# Recognition of a Chitinophagaceae sigma factor sensor by a nanobody

The starting design is a 118-residue nanobody set against a largely helical site on the sensor of an ECF-type sigma factor from Chitinophagaceae. All structures and binding effects here are model predictions, and experiments might show otherwise.

Target: MKRILPFVILFTLSFAYSTQAQRSQSEKIEALKIAFLTERLQLTSSEAQQFWPVYQSYQNEVKGLRVDRKDGDILENEEKLLAIKKKYRPSFEKVIGADKTSRLYQAEKDFRTVLIKRLRNQRKN

Starting nanobody: EVQLVESGGGLVQPGGSLRLSCAASGYTSGILSMGWYRQAPGKGREFVAAIYAGGFLKYADSVKGRFTISRDNSKNTVYLQMNSLRAEDTAVYYCAATGRDDGFKDYWGQGTQVTVSS

In silico complex, binder last:
Amino acid sequence: MKRILPFVILFTLSFAYSTQAQRSQSEKIEALKIAFLTERLQLTSSEAQQFWPVYQSYQNEVKGLRVDRKDGDILENEEKLLAIKKKYRPSFEKVIGADKTSRLYQAEKDFRTVLIKRLRNQRKN
Amino acid sequence: EVQLVESGGGLVQPGGSLRLSCAASGYTSGILSMGWYRQAPGKGREFVAAIYAGGFLKYADSVKGRFTISRDNSKNTVYLQMNSLRAEDTAVYYCAATGRDDGFKDYWGQGTQVTVSS
């Protein structure tokens, strides 16, 4: 049990139907990803502001592929993932340039490594 | 550990402005994001705005163009400038932060009341 007891427990008892809400794990992981990719790609504030909406659209398409094709043909899934990456490449290049776009895919791989390590550490007591 | 203290709430007429402040203290170098949530009576918590590492800003659609989030790193303080206030903006406004090193701990302030009324 790693949660700090909310300092508002007694206060939240006076709110008949609300307790202090916790943000979801996915919101917290998003904050980490934003920090990691912004630093790794050395995005300026202007680049970050333009990049993140495009990246979110890209990630939504990648997520949709995984939901629709969990047990599908491995080669077909790889082909569809590549098609999504090719589709978004010009949009990324427009907002962060070709050099930073070429480094994006390795940076995503590096982030997955950091995230896996972080999640393993959360399971240790 | 991070402590968050909000200030700047109050009573204001429709169309008016308020500026909320959230001062962070303690282990602030581990903060990944800071932002504002609000809760009106009888409703759930609603996202308002956030600022992330590197300066990326996010706003709820209901406040875009009226609210501006900003940060003063020298004071570890985040601001919410609220303009063109409406009755539906009435709520307790909470500052929140996500920490890097504490298993993604949520830190919350005590809240500051904003009331928009004639």
């Amino acid at each position: 049990m790693k949660r700090i007891l909310p300092f508002v427990i007694l206060f939240t008892l006076s709110f008949a139907y609300s307790t202090q809400a916790q943000r979801s794990q996915s919101e917290k992981i998003e904050a980490l990803k934003i920090a990691f990719l912004t630093e790794r790609l050395q995005l300026t504030s202007s680049e970050a502001q333009q990049f993140w909406p495009v990246y979110q659209s890209y990630q939504n398409e990648v997520k949709g592929l995984r939901v629709d094709r969990k047990d599908g043909d491995i080669l077909e899934n790889e082909e569809k993932l590549l098609a999504i990456k090719k589709k978004y490449r010009p949009s990324f290049e427009k907002v962060i340039g070709a050099d930073k776009t070429s480094r994006l895919y390795q940076a995503e791989k590096d982030f997955r490594t950091v995230l896996i390590k972080r999640l393993r550490n959360q399971r240790k007591n | 550990e991070v402590q968050l203290v909000e200030s700047g709430g109050g009573l204001v007429q429709p169309g008016g402005s308020l500026r909320l402040s959230c001062a962070a203290s303690g282990y602030t170098s581990g903060i990944l994001s800071m932002g504002w949530y609000r809760q009106a009576p009888g409703k759930g918590r609603e996202f308002v705005a956030a600022i992330y590492a590197g300066g990326f800003l996010k706003y709820a659609d209901s406040v875009k163009g009226r609210f501006t989030i900003s940060r003063d790193n020298s004071k570890n303080t985040v601001y919410l400038q609220m303009n063109s206030l409406r009755a539906e903006d009435t709520a307790v406004y909470y500052c929140a932060a996500t920490g890097r090193d504490d298993g993604f701990k949520d830190y919350w302030g005590q809240g500051t009341q904003v009331t928009v009324s004639s």

Numbering is sequential along each chain, rather than following an antibody scheme.

The binder's CDR1 and CDR2 cover the target's Ala31, Leu32, Ile34 and Ala35, with CDR2 extending to Gln49 and Trp52. CDR3 meets the target's basic Arg23, Lys28 and Arg118, while framework residues reach Ala21 and Arg23. Each variant is compared with the template, the best design so far.

## Tyrosine in place of Phe56

The binder's Phe56 rests against target Ile34, Gln49 and Trp52. Predicted binding with tyrosine is better, and this variant becomes the template. The ring keeps the same partners. Its hydroxyl may suit a partly polar edge, although no new contact explains the gain.

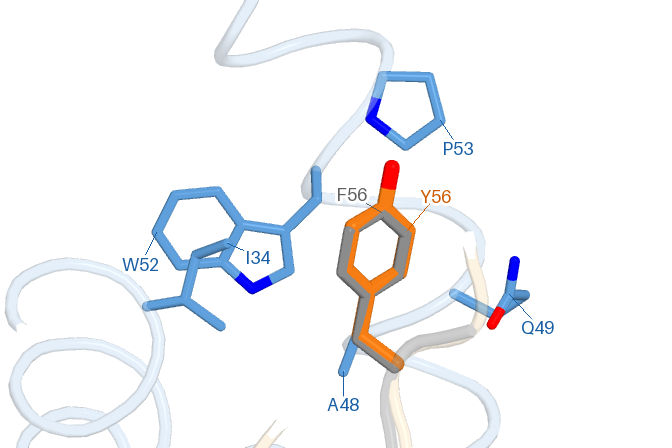
Tyrosine in place of Phe56 near target Ile34, Gln49 and Trp52, with the old side chain gray, the new orange and the target blue. Dashes in these pictures mark polar contacts in a single prediction; some don't hold up in repeat predictions, and the text doesn't count them.

## Aspartate in place of Arg100

In CDR3, Arg100 makes a backbone hydrogen bond to target Arg118. If aspartate is introduced, the predicted verdict is improvement, and it is carried forward. Asp100 and the binder's Asp102 now form salt bridges with Arg118, while binder Ser33 and Tyr37 gain hydrogen bonds to target Arg23 and Glu27, respectively. Exchanging like charges for opposite ones probably explains the benefit.

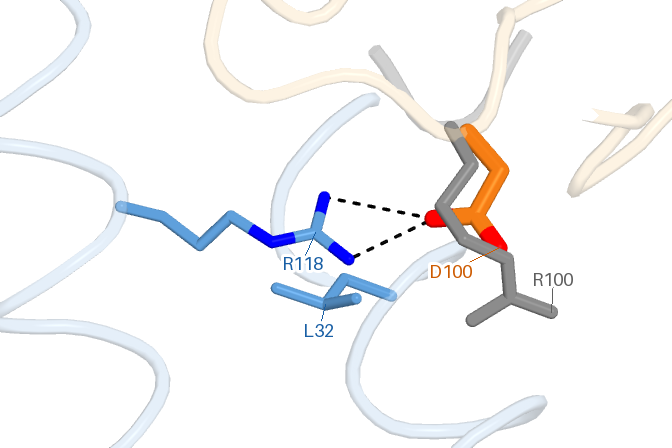
Aspartate in place of Arg100, with target Leu32 and Arg118.

## Valine in place of Ala53

The binder's Ala53 touches target Ala35. Valine leaves predicted affinity about the same, so the template stands. The larger side chain appears to fit but finds no further partner.

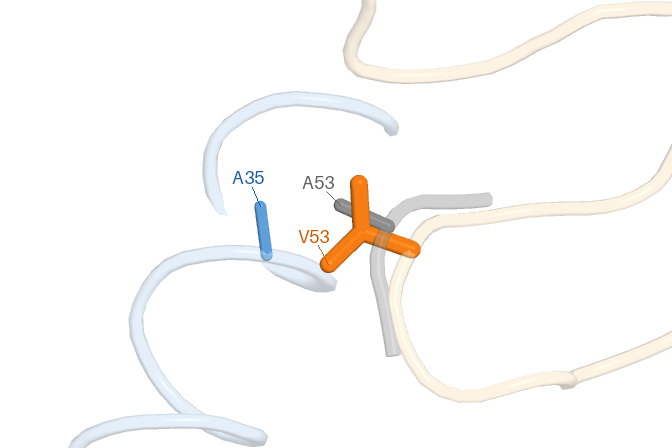
Valine in place of Ala53, with target Ala35.

## Methionine, tyrosine, tyrosine and glutamate in place of Leu32, Ser33, Asp100 and Asp106

Binder Leu32 contacts target Ala31 and Leu32, Ser33 bonds to target Arg23, and Asp100 pairs with target Arg118. Binder Asp106 bridges target Arg23 and Lys28 and bonds to the Arg23 backbone.

Were the binder to take on these substitutions, a large loss of binding would be expected. Met32 and the tyrosines add packing, and Glu106 retains the salt bridges, but position 100 loses its charge pairing and several hydrogen bonds disappear. Added bulk seems poor compensation, though no single substitution can be blamed.

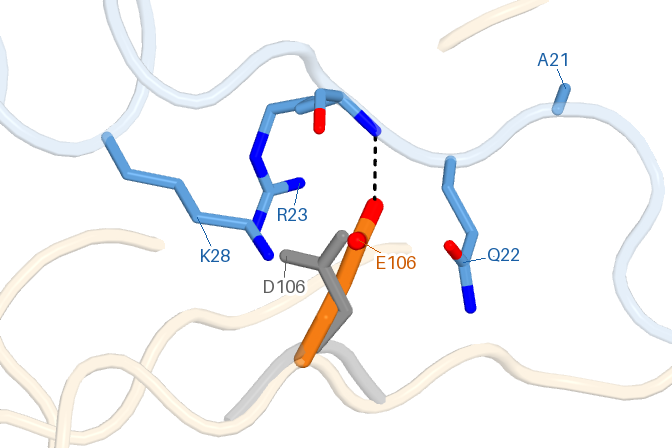
Glutamate in place of Asp106, with target Arg23 and Lys28.

## Glutamine, tyrosine, aspartate and serine in place of Tyr56, Asp101, Gly103 and Asp106

Binder Tyr56 lies against target Trp52 and its neighbors, and Asp106 pairs with target Arg23 and Lys28. Binder Asp101 and Gly103 make backbone hydrogen bonds to target Arg118 and Gln122, respectively.

Predicted binding is far worse than the template's, and no reliable pose emerges. Removing an aromatic contact while remodelling CDR3 may weaken both ends of the interface.

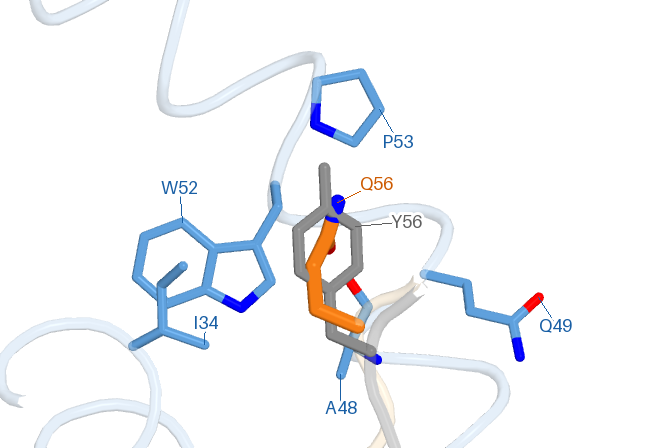
Glutamine in place of Tyr56, with target Ile34, Gln49 and Trp52.

## Tryptophan in place of Tyr56

The binder's Tyr56 sits against target Ile34, Gln49 and Trp52. With tryptophan, the predicted verdict is impairment. The indole keeps these partners and even reaches target Gln56, so lost packing here is not the explanation. The site may simply suit a smaller, hydroxyl-bearing ring.

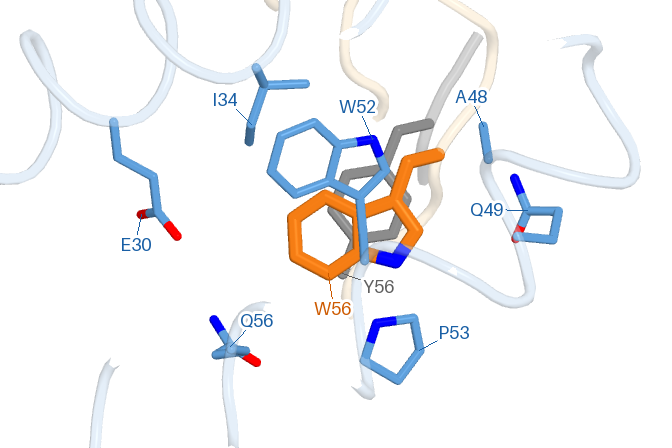
Tryptophan in place of Tyr56, with target Ile34, Gln49, Trp52 and Gln56.

## Methionine, tyrosine, tyrosine and glutamine in place of Tyr52, Leu57, Lys58 and Phe104

Binder Tyr52 covers target Ala31 and Ile34, the Leu57 backbone bonds to target Gln49, and Lys58 pairs with target Glu30. Binder Phe104 lies against target Lys28, Leu32 and Arg118.

These substitutions sharply decrease predicted affinity and leave the pose uncertain. Giving up a salt bridge and nonpolar packing together is a plausible cause.

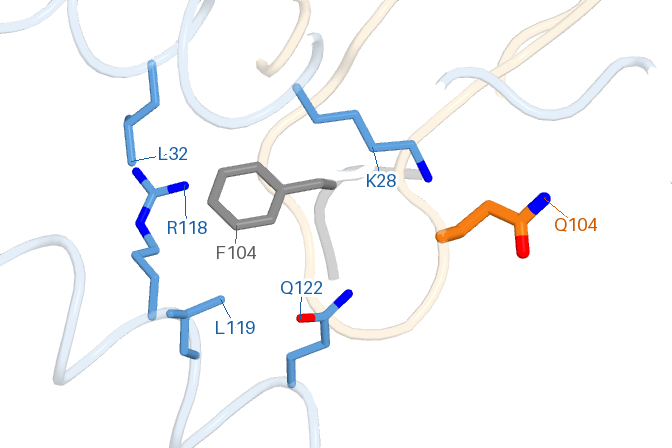
Glutamine in place of Phe104, laid onto the template's pose near target Lys28, Leu32 and Arg118.

## Asparagine, glutamine, glutamine and tyrosine in place of Leu32, Tyr52, Gly54 and Asp100

Binder Leu32 and Tyr52 cover the target's nonpolar patch around Ala31, the Gly54 backbone bonds to target Ser45, and Asp100 pairs with target Arg118.

The modelled result is a large loss of binding. The pose shifts: Asn32 only grazes target Ala35, Gln52 loses target Ala31, and Tyr100 leaves target Arg118, although Gln54 gains packing around target Thr38. Polar amides probably cover the nonpolar patch poorly, and the missing salt bridge may contribute.

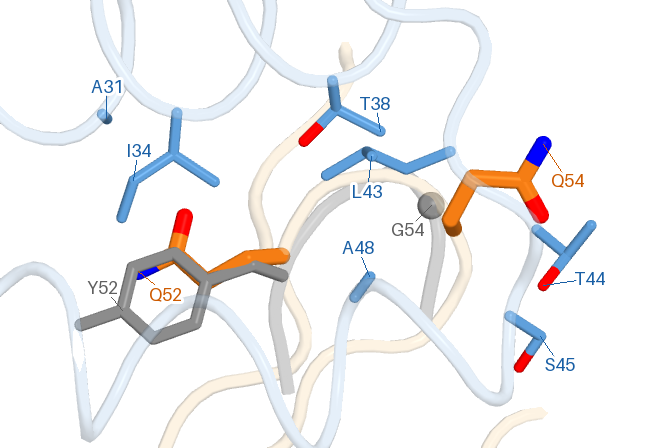
Glutamines in place of Tyr52 and Gly54, with target Ala31, Ile34, Thr38 and Ser45.

## Serine, phenylalanine, isoleucine and leucine in place of Gly30, Tyr56, Leu57 and Asp100

Binder Gly30 has no lasting target contact. Tyr56 and Leu57 meet the region around target Gln49, and Asp100 pairs with target Arg118.

Predicted binding falls far below the template's. Ser30 stays free and CDR2 keeps its partners. Leu100 still touches Arg118, but neither it nor binder Asp102 forms a salt bridge there, and Asp102 also loses target Asn121. Giving up Tyr56 and Asp100, each beneficial when introduced alone, probably accounts for much of the decline.

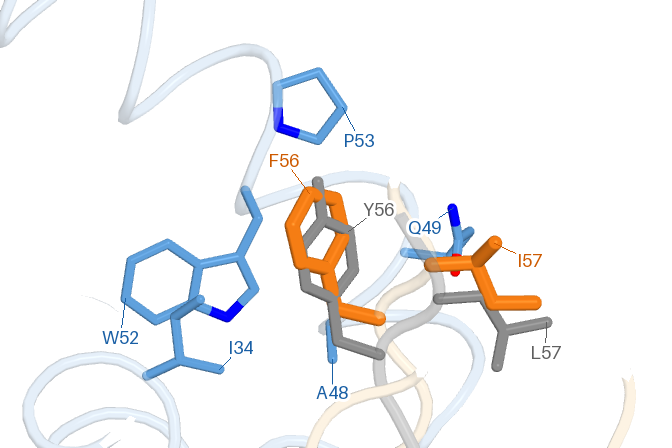
Phenylalanine and isoleucine in place of Tyr56 and Leu57, with target Ile34, Gln49 and Trp52.

## Glycine in place of Asp106

The binder's Asp106 forms salt bridges with target Arg23 and Lys28. If glycine is introduced, essentially no change in binding is predicted, and the template is retained. Gly106 merely brushes Lys28. The lost charge pairs may be worth little net energy, as is common where water competes for them.

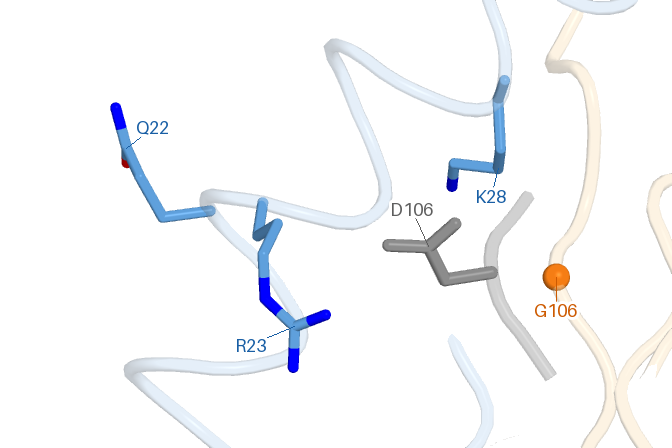
Glycine in place of Asp106, with target Arg23 and Lys28.

## Leucine in place of Phe104

Binder Phe104 contacts target Lys28, Leu32 and Arg118. Leucine does not appreciably alter predicted affinity, so the template stands. It keeps the backbone bond to Lys28 and trades packing with Arg118 for target Ile29, while binder Asp101 and Asp102 lose their bonds to Arg118. An aromatic ring appears unnecessary here.

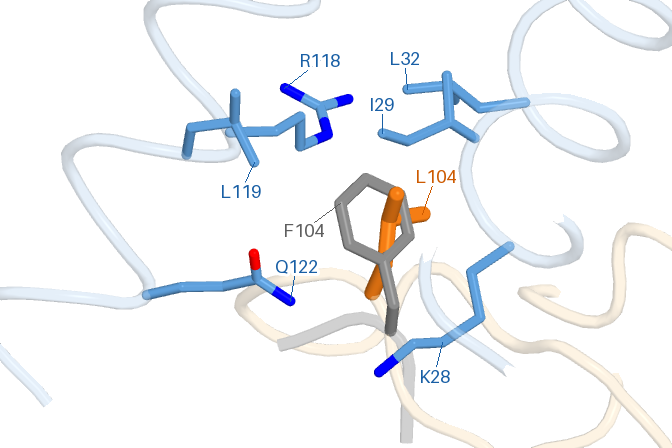
Leucine in place of Phe104, with target Lys28, Ile29, Leu32 and Arg118.

## Tyrosine in place of Asp106

Binder Asp106 engages target Arg23 and Lys28. Were it to become tyrosine, a loss of binding would be expected. The ring rests only on Lys28, and binder Thr98 loses its hydrogen bond to Arg23. Since glycine is tolerated, disruptive bulk is a likelier cause than the missing charge.

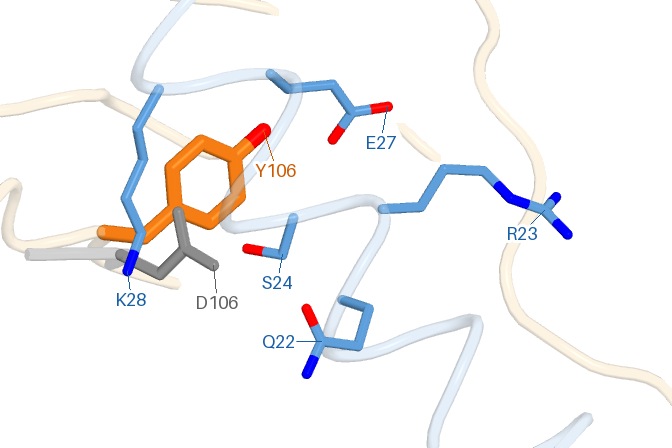
Tyrosine in place of Asp106, with target Arg23, Glu27 and Lys28.

## Valine, isoleucine, valine and leucine in place of Ala53, Leu57, Thr98 and Phe104

Binder Ala53 touches target Ala35, and the Leu57 backbone bonds to target Gln49. Binder Thr98 bonds to target Arg23 and touches Lys28, which Phe104 contacts along with target Leu32 and Arg118.

Predicted binding is better than the template's, and all four substitutions are carried forward. Val53 and Ile57 keep their partners. Val98 gives up the hydrogen bond and lies against target Lys28 and Ala31, while Leu104 reaches target Ile29. A better nonpolar fit is plausible. Val53 and Leu104 are each neutral alone, so the gain may come from Ile57, Val98 or the combination.

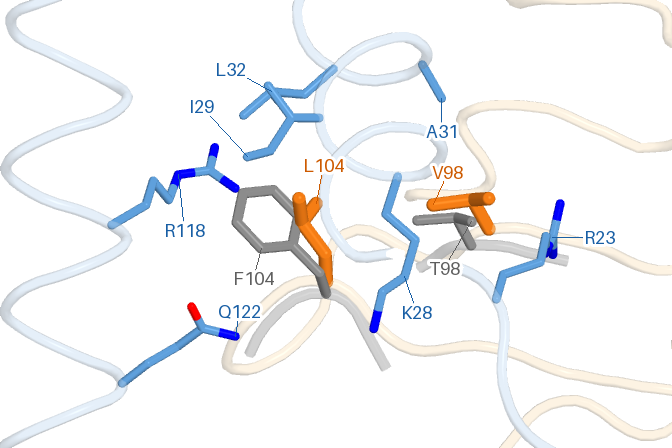
Valine and leucine in place of Thr98 and Phe104, with target Lys28, Ile29, Ala31 and Leu32.

## Proline, histidine, arginine and glycine in place of Val53, Tyr56, Leu104 and Asp106

Binder Val53 touches target Ala35, and Tyr56 adjoins target Trp52. Binder Leu104 covers target Lys28, Ile29 and Leu32, and Asp106 pairs with target Arg23.

The predicted verdict is severe impairment, with no dependable pose. Arginine would bring positive charge to a nonpolar patch flanked by basic residues, and proline could distort CDR2, but their effects cannot be separated.

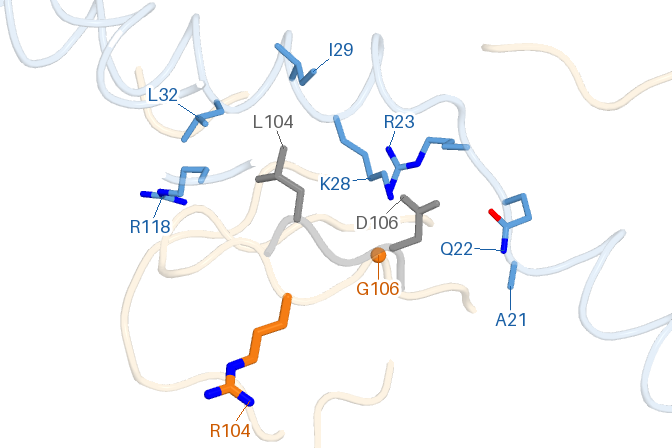
Arginine and glycine in place of Leu104 and Asp106, laid onto the template's pose near target Arg23, Lys28, Ile29 and Leu32.

## Glycine in place of Asp106, alongside Val98 and Leu104

In this template, binder Asp106 forms a salt bridge and a hydrogen bond with target Arg23. Glycine leaves predicted affinity about level, and aspartate stays. Gly106 hardly reaches the target, while binder Asp101 and Gly103 make backbone bonds to target Arg118 and Gln122, possibly offsetting the loss.

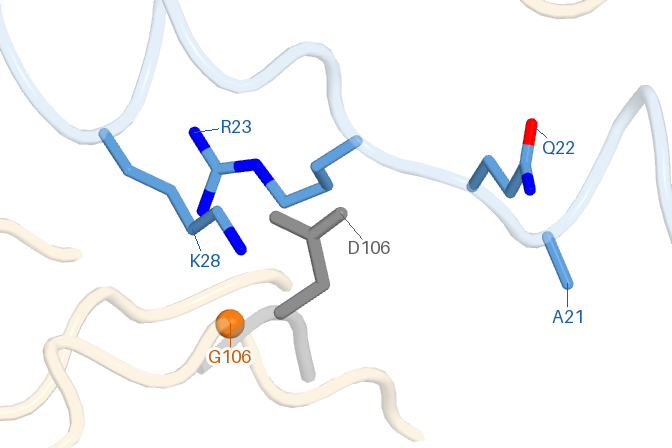
Glycine in place of Asp106, with target Arg23 and Lys28.

## What the target wants

The best design carries Val53, Tyr56, Ile57, Val98, Asp100 and Leu104. It is predicted to bind far better than the starting nanobody, with a confidently modelled interface.

Best design: EVQLVESGGGLVQPGGSLRLSCAASGYTSGILSMGWYRQAPGKGREFVAAIYVGGYIKYADSVKGRFTISRDNSKNTVYLQMNSLRAEDTAVYYCAAVGDDDGLKDYWGQGTQVTVSS

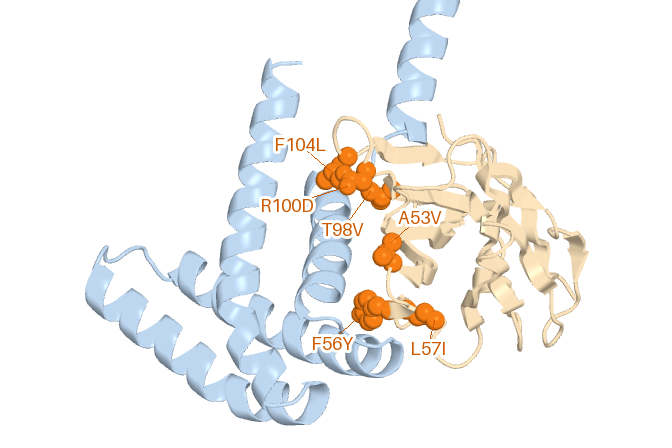
The whole final complex, with the target pale blue, the binder pale orange and side chains that differ from the start as orange spheres.

The clearest predicted preferences are for tyrosine at binder position 56, against target Ile34, Gln49 and Trp52, and aspartate at 100, opposite target Arg118. The predictions also favor hydrophobic cover for the target helix from Lys28 to Ala35, supplied by binder Leu32, Tyr52, Val53, Val98 and Leu104, although that evidence comes mostly from combined substitutions. Binder Lys58 pairs with target Glu30, and the backbone at 54 and 57 bonds to target Ser45 and Gln49. Position 106 accepts aspartate or glycine.

The predictions argue against tryptophan at 56 and tyrosine at 106 and, less directly, against removing the acid at 100 or placing polar side chains on the nonpolar patch. They favor matched size and charge over additional contact alone.